The target is AFG2-interacting ribosome maturation factor (airim) from Danio rerio.

Target sequence: MPGSALLSLQQELRRGFEALKAAKDTFDGGHAECQELVSSLGNLAPQLKALKQVQISETPLSGFPCLQQRLHYKLSLAVDALLAKLAEKMAALQKVWDAFAQQVFTVVQLYEKNTDALDISVCVSRSAVCPSVSDMLEWLQDADRYYRLQLMQSRLLLQTLTPTDLTSMETAPNRWRSVRSARQEERIADALCQVSIFLETE

Starting nanobody (VHH), numbered sequentially along the chain: QVQLQESGGGLVQAGGSLRLSCAASGRTFSRYVMGWYRQAPGKEREFVATISYSGQTFYADSVKGRFTISRDNAKNTVYLQMNSLKPEDTAVYYCAAGSTPGEYYEFYSSGSYDYWGQGTQVTVSS

In silico complex, binder last:
């Protein structure tokens, strides 16, 4: 019973860290792709501001009817397209996070179900090639908390973006970048490095 | 795929008002640029009004100040409030939807819209 419970838990821990490895690549890549879209929004805001200040009557373009209104609407369509693309990418990130969070939940439930069969000395034991069960559980839960917070903050930021608030659009690239924590991402990378031999053994 | 169904057309005296509705089904309504076009007998289809995904509007000069386009994303419906109607407004009115609103399309060109309703007749008598 105790040895079977430990083997089952180790199996689920491997699945959890493989899911984390895949989720980290997808989250980081997806967030970076959104950064490019958010930067494009930031570039459109000054163009919309400049358009409001242009005196068409003093340019060679004064003979084109409704030019200022047409350009304004065309720029607003570009904003709409970027917001639609961002919404699509955020939905994809949500799906990746949901899958990872389910794996973490599964591992934690298995540990809690088998606490009678797993004593503390087994859970805190470590070797040169295998971190402790306790450390691995903590690292998965910390990663889950980090990505959950990152996703929530990113979603809240996108909810503030509107073509009627040009300052919000201009500041969005910096605010999007600040959602990520280099320190927390280093901790997750370190955990993945420390489990690398464990993931290769069966 | 989007299906569009117009309603609210009819006969009205000059100076009167009508409100057209366009119910959309299928894909998420809030993702589309929506437009109204009209076609009088023997004439080409003419742009009337458009509303962007974020609610920005643009109108043809002939209706500016008299017509108002709006949308209700919760009901998947776009509206055209037509006030101060003139006999020249007599036409079949079409609802249109475009799925790529910010890419290189001319927003007042009928070729920029992927989906069209069957139309509703508006007749303005003098």
């Amino acid at each position: 019973m105790p040895g079977s419970a430990l083997l089952s838990l180790q199996q689920e821990l491997r699945r959890g860290f493989e899911a984390l490895k895949a989720a980290k690549d997808t989250f980081d890549g997806g967030h970076a792709e959104c950064q490019e879209l958010v930067s494009s929004l930031g570039n459109l805001a000054p163009q919309l501001k400049a358009l409001k200040q242009v005196q068409i009557s003093e340019t060679p373009l004064s003979g084109f009817p409704c030019l200022q209104q047409r350009l304004h609407y065309k720029l607003s369509l570009a904003v709409d397209a970027l917001l639609a693309k961002l919404a699509e990418k955020m939905a994809a990130l949500q799906k990746v996070w949901d899958a990872f969070a389910q794996q973490v939940f599964t591992v934690v439930q298995l540990y809690e179900k088998n606490t009678d069969a797993l004593d503390i000395s087994v859970c805190v034991s470590r070797s040169a090639v295998c971190p402790s069960v306790s450390d691995m559980l903590e690292w998965l839960q910390d990663a889950d908390r980090y990505y959950r917070l990152q996703l929530m903050q990113s979603r809240l930021l996108l909810q503030t973006l509107t073509p009627t608030d040009l300052t919000s659009m201009e500041t969005a690239p910096n605010r999007w970048r600040s959602v990520r924590s280099a320190r927390q991402e280093e901790r997750i990378a370190d955990a993945l490095c420390q489990v690398s031999i464990f993931l290769e053994t069966e | 795929q989007v299906q569009l169904q117009e309603s609210g057309g009819g006969l009205v005296q000059a100076g009167g008002s009508l409100r057209l509705s366009c119910a959309a089904s299928g894909r998420t309504f809030s993702r589309y640029v929506m437009g109204w076009y009209r076609q009088a007998p023997g004439k080409e289809r003419e742009f009337v009004a458009t509303i962007s995904y974020s609610g920005q509007t643009f109108y043809a000069d002939s209706v500016k100040g008299r017509f108002t386009i709006s949308r209700d994303n919760a009901k998947n419906t776009v509206y055209l409030q037509m006030n101060s109607l003139k006999p020249e407004d007599t036409a079949v009115y079409y609802c249109a939807a475009g799925s790529t609103p910010g890419e290189y399309y001319e927003f007042y060109s009928s070729g920029s819209y992927d989906y069209w309703g069957q139309g509703t007749q508006v007749t303005v008598s003098s």

All structures and binding effects here are computed predictions, so experiments might show something different.

Problem: What does Y53W, in the binder's CDR2, do to predicted affinity?

Solution: Predicted affinity rises slightly, and this mutant becomes the incumbent, the design on which further edits are made. Tyrosine and tryptophan both lie against target D80 and form a backbone hydrogen bond with it, so the contacts do not explain the small gain.

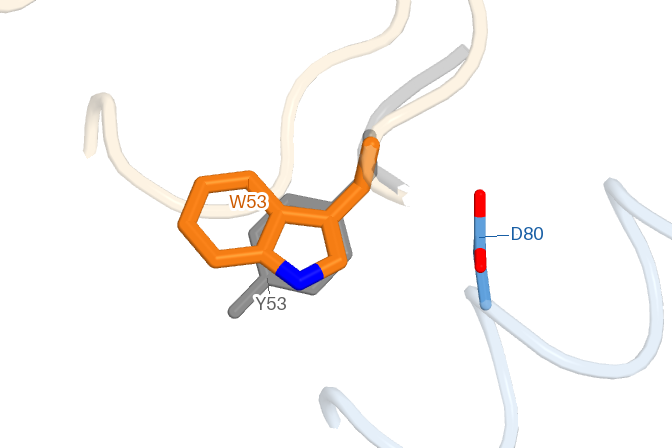
Y53W beside target D80, with the old side chain in gray, the new one in orange and the target in blue. Dashes in these pictures mark polar contacts in a single prediction; the description keeps to bonds found in a majority of the models.

Problem: How does Q56H/Y105Q, spanning CDR2 and CDR3, compare with the incumbent?

Solution: It is expected to be a weaker binder and is set aside. H56 keeps the glutamine's contacts with target Y73 and S76 and adds P163. Q105 grazes target K74, where the tyrosine has no steady partner. Binder E106 gains a salt bridge to target R70, but binder S52 loses its packing and backbone hydrogen bond with target Y73, and binder W53 loses its backbone bond to target D80. These CDR2 losses may outweigh the gains, though neither edit can be blamed alone.

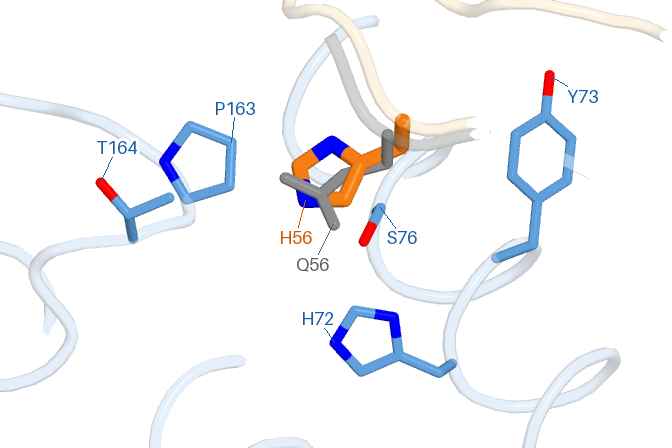
Q56H with target H72, Y73, S76 and P163.

Problem: What follows from W53H/P101Q, in CDR2 and CDR3?

Solution: Predicted affinity falls sharply, so the incumbent stays. Before the edits, W53 rests on target D80 and P101 only brushes target L77. The mutant cannot be placed reliably on the target, leaving its contacts unknown. A smaller ring at 53 or a loop loosened by losing proline could be responsible.

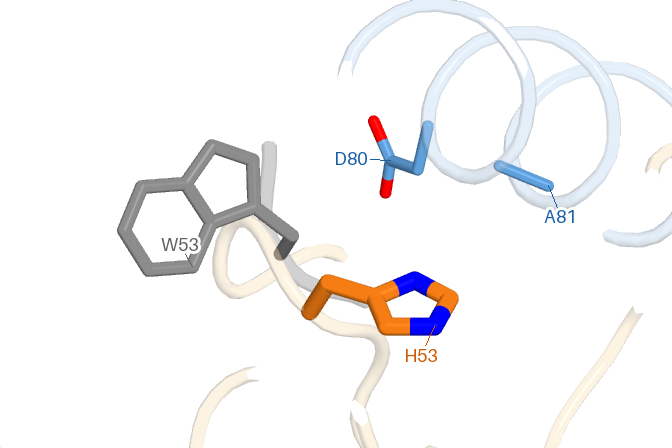
W53H with target D80 and A81.

Problem: S52A removes a hydroxyl from CDR2. What is the effect?

Solution: Predicted affinity is far lower, and serine is retained. S52 sits against target Y73, makes a backbone hydrogen bond to it and also hydrogen-bonds to target D80. The alanine mutant has no dependable modelled placement, which suggests that the small polar side chain helps seat CDR2 on the target helix.

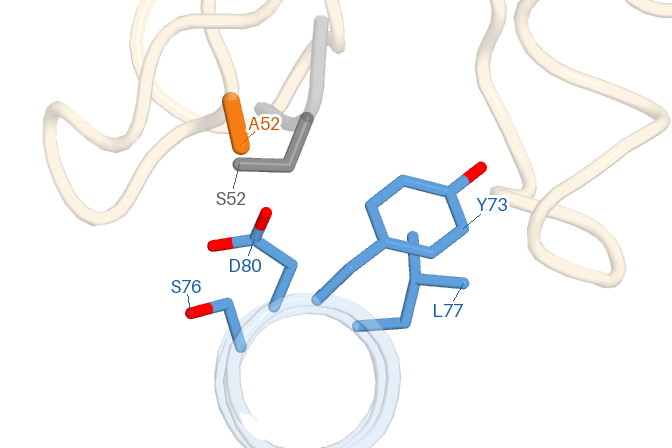
S52A among target Y73, S76, L77 and D80.

Problem: How does R31I/Y105W, in CDR1 and CDR3, fare?

Solution: The pair is expected to reduce affinity and is dropped. In the incumbent, R31 touches target A84, while binder Y105 has no lasting contact. The mutant's position is too uncertain to show whether the shorter, uncharged isoleucine or the bulkier tryptophan matters more.

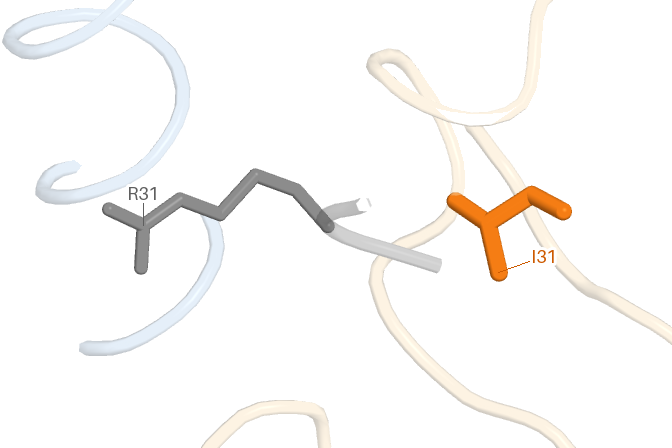
R31I, with the previous binder superimposed on the new pose.

Problem: What happens with V33Y/Y105F, also in CDR1 and CDR3?

Solution: Predicted affinity increases, and both edits enter the incumbent. Y33 leans on target L77, as the valine does. F105, unlike the tyrosine, settles against target Y73, K74 and L77 and makes a backbone hydrogen bond to K74. Binder Q56 gains a hydrogen bond to target H72, while some contacts disappear, including the bond from binder S52 to target D80. A ring without a hydroxyl may suit this largely nonpolar patch, although neither edit is tested alone.

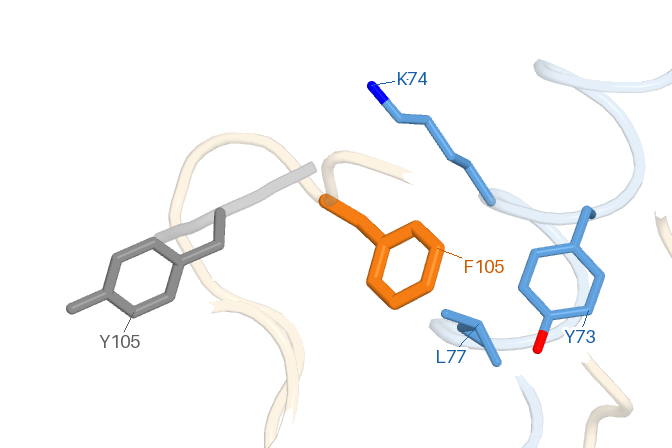
Y105F with target Y73, K74 and L77.

Problem: S52E puts an acidic side chain in CDR2. Which way does predicted affinity move?

Solution: Predicted affinity decreases steeply, and the edit is discarded. The incumbent's S52 nestles against target Y73 with a backbone hydrogen bond, whereas the mutant yields no trustworthy complex. Glutamate is probably too long for this spot and may also repel target D80.

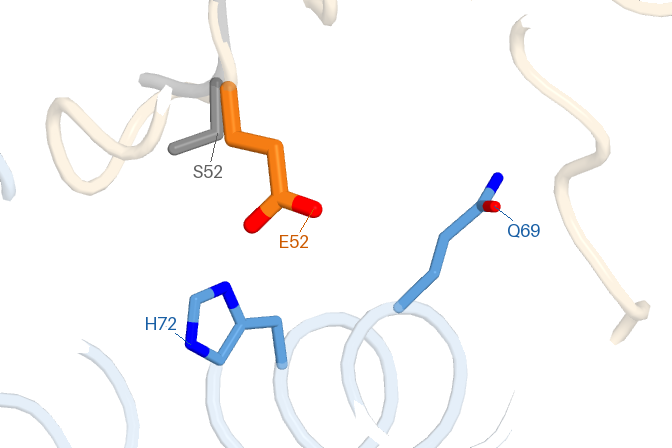
S52E with target Q69 and H72, the previous binder overlaid on the new pose.

Problem: What does W53K, which adds a positive charge to CDR2, do?

Solution: The mutant is expected to be a much weaker binder, so W53 stays. Tryptophan has packing and a backbone hydrogen bond with target D80. Lysine might seem a natural partner for aspartate, but no reliable arrangement emerges. Together with the tyrosine and histidine results, this suggests a preference for a large aromatic side chain.

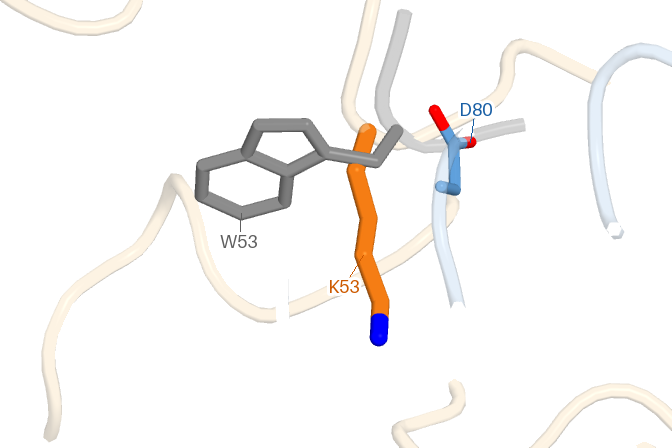
W53K with target D80.

Problem: How does the CDR2 triple mutant I51K/S52V/T57V compare?

Solution: Its predicted affinity is much lower, and the incumbent stands. Binder I51 and T57 only skim target Y73, while binder S52 holds it closely. The new contacts cannot be assigned with confidence. Losing serine is a plausible cause, given S52A and S52E, but the other edits may contribute.

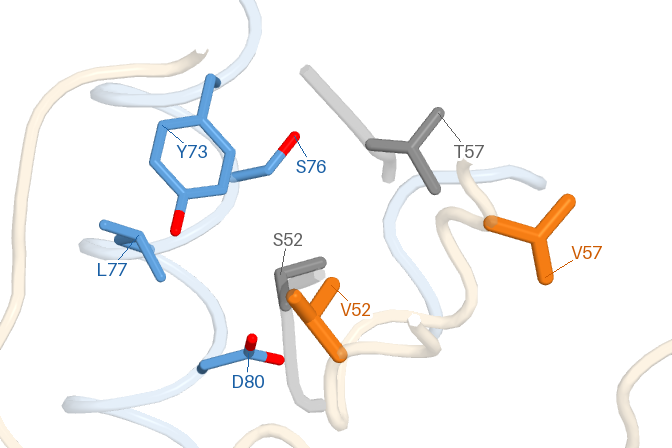
S52V and T57V with target Y73, S76, L77 and D80.

Problem: What is the result of Q56S/F58Y/G102E, across CDR2 and CDR3?

Solution: This mutant is expected to be a stronger binder and becomes the incumbent. S56 trades the glutamine's contacts with target H72, Y73 and S76 for a hydrogen bond to S76. Y58 keeps the phenylalanine's contacts with target C66, Q69 and R70 and adds Y73. Where glycine has no steady partner, E102 lies along target L77 and A78, although binder P101 leaves L77. Broader coverage of the helix may explain the gain, but the credit cannot be divided among the edits.

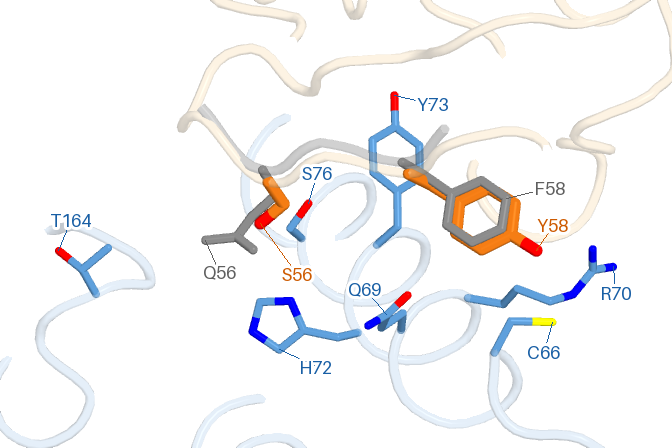
F58Y and Q56S with target C66, Q69, R70, H72, Y73 and S76.

Problem: T57W places a large ring in CDR2. What changes?

Solution: Predicted affinity is about the same, so T57 remains. Threonine scarcely reaches target Y73, whereas tryptophan contacts target Q69 and forms a backbone hydrogen bond with it. Other bonds appear too, including a salt bridge from binder R27 to target E88. The contacts do not explain why these additions bring no net benefit.

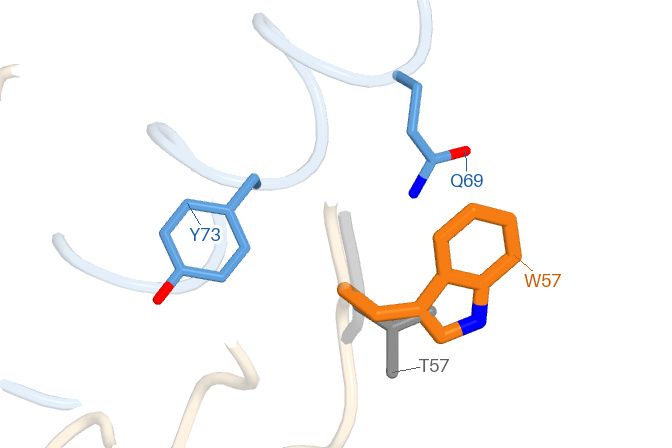
T57W with target Q69 and Y73.

Problem: What does swapping a ring for a branched chain do in the CDR3 edit F107L?

Solution: Predicted affinity falls, and phenylalanine is kept. F107 rests on target R70 and Y73, while leucine gives up R70 and touches target Y73, K74 and L77. Despite new contacts elsewhere, binder F105 loses its packing with target Y73 and L77, and binder E102 leaves target A78. The ring at 107 may help position the rest of CDR3.

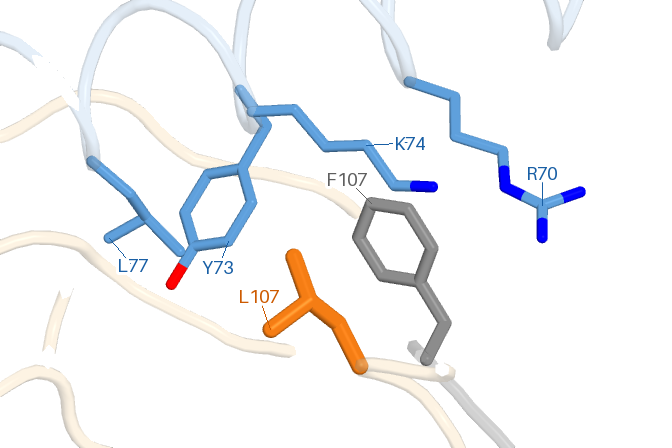
F107L with target R70, Y73, K74 and L77.

Problem: How does S56I/Y58L/F105E, in CDR2 and CDR3, perform?

Solution: These edits are expected to reduce affinity greatly, and none is carried forward. They remove the hydroxyl at 56, a residue bonded to target S76, and two rings that both contact target Y73. No credible binding geometry results. Lost aromatic packing and a charge near target L77 are possible causes that this mutant cannot separate.

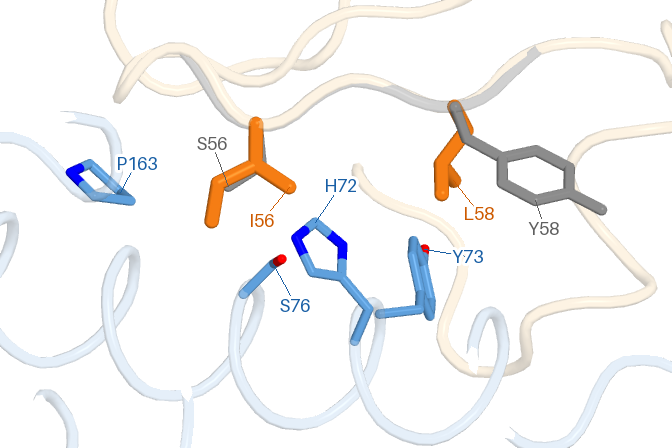
Y58L and S56I with target H72, Y73, S76 and P163, the previous binder aligned to the new pose.

Problem: F107W enlarges a CDR3 ring. What is the outcome?

Solution: Predicted affinity decreases by a wide margin, leaving the incumbent in place. Tryptophan keeps the contacts with target R70 and Y73 and adds L77. Although a few contacts form elsewhere, binder Y33, E102 and F105 lose their packing with target L77, A78 and Y73, respectively. The larger ring may crowd its neighbours, and with F107L this points to a site sized for phenylalanine.

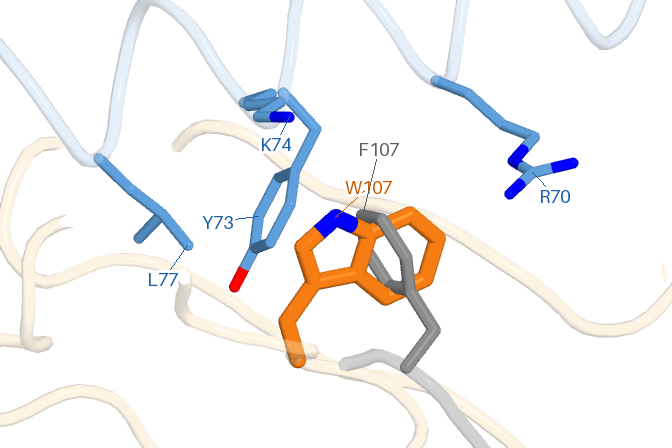
F107W with target R70, Y73, K74 and L77, the previous binder superimposed on the new pose.

Problem: What comes of T50R/Y58F, at the two ends of CDR2?

Solution: Predicted affinity is far lower, and the incumbent is unchanged. T50 touches and hydrogen-bonds to target Y73, and binder Y58 spans target C66, Q69, R70 and Y73. The mutant's placement is unresolved. Since earlier incumbents accommodate F58, the long, charged arginine is the likelier cause, though it is not tested alone.

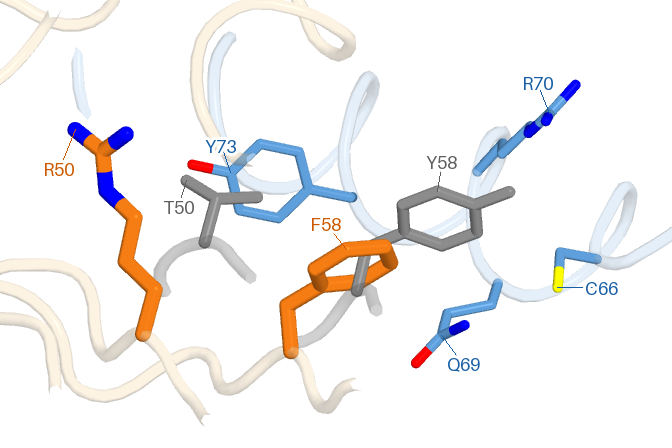
Y58F and T50R with target C66, Q69, R70 and Y73.

The best design overall carries V33Y/Y53W/Q56S/F58Y/G102E/Y105F. Its predicted affinity is far higher than that of the start, and its interface is modelled with moderate confidence.

Final sequence: QVQLQESGGGLVQAGGSLRLSCAASGRTFSRYYMGWYRQAPGKEREFVATISWSGSTYYADSVKGRFTISRDNAKNTVYLQMNSLKPEDTAVYYCAAGSTPEEYFEFYSSGSYDYWGQGTQVTVSS

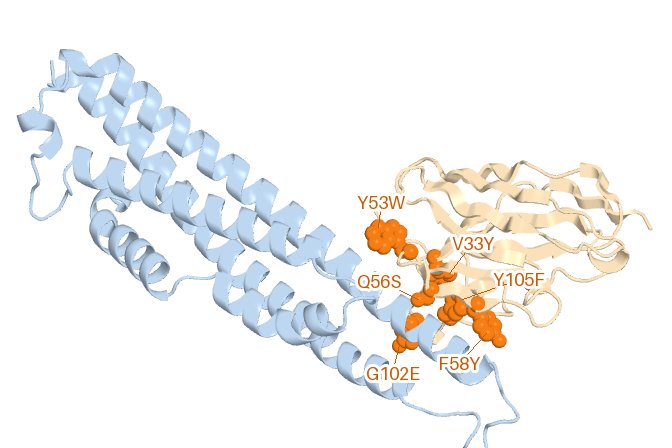
The final complex, with the target in pale blue, the binder in pale orange and side chains that differ from the start as orange spheres.

The predictions favor a binder that covers the target's helical surface from C66 to A84, centred on Y73. In CDR2 they favor small hydroxyl-bearing residues: T50 and S52 against target Y73, S54 bonded to target D80, and S56 bonded to target S76. A large aromatic suits binder position 53, with tryptophan slightly ahead of tyrosine. At the edges, binder R31 meets target D80, L83 and A84, and framework K64 hydrogen-bonds to target Q69.

Around this polar core, the favored design sets binder rings Y58, F105 and F107 against target Y73, while binder Y33, E102 and F105 cover target L77. The choices at 33, 56, 58, 102 and 105 are supported only in combination. The predictions argue most directly against replacing binder S52, putting lysine at 53, or making F107 smaller or larger. With less certainty, they also disfavor arginine at 50 and removing the rings at 58 and 105.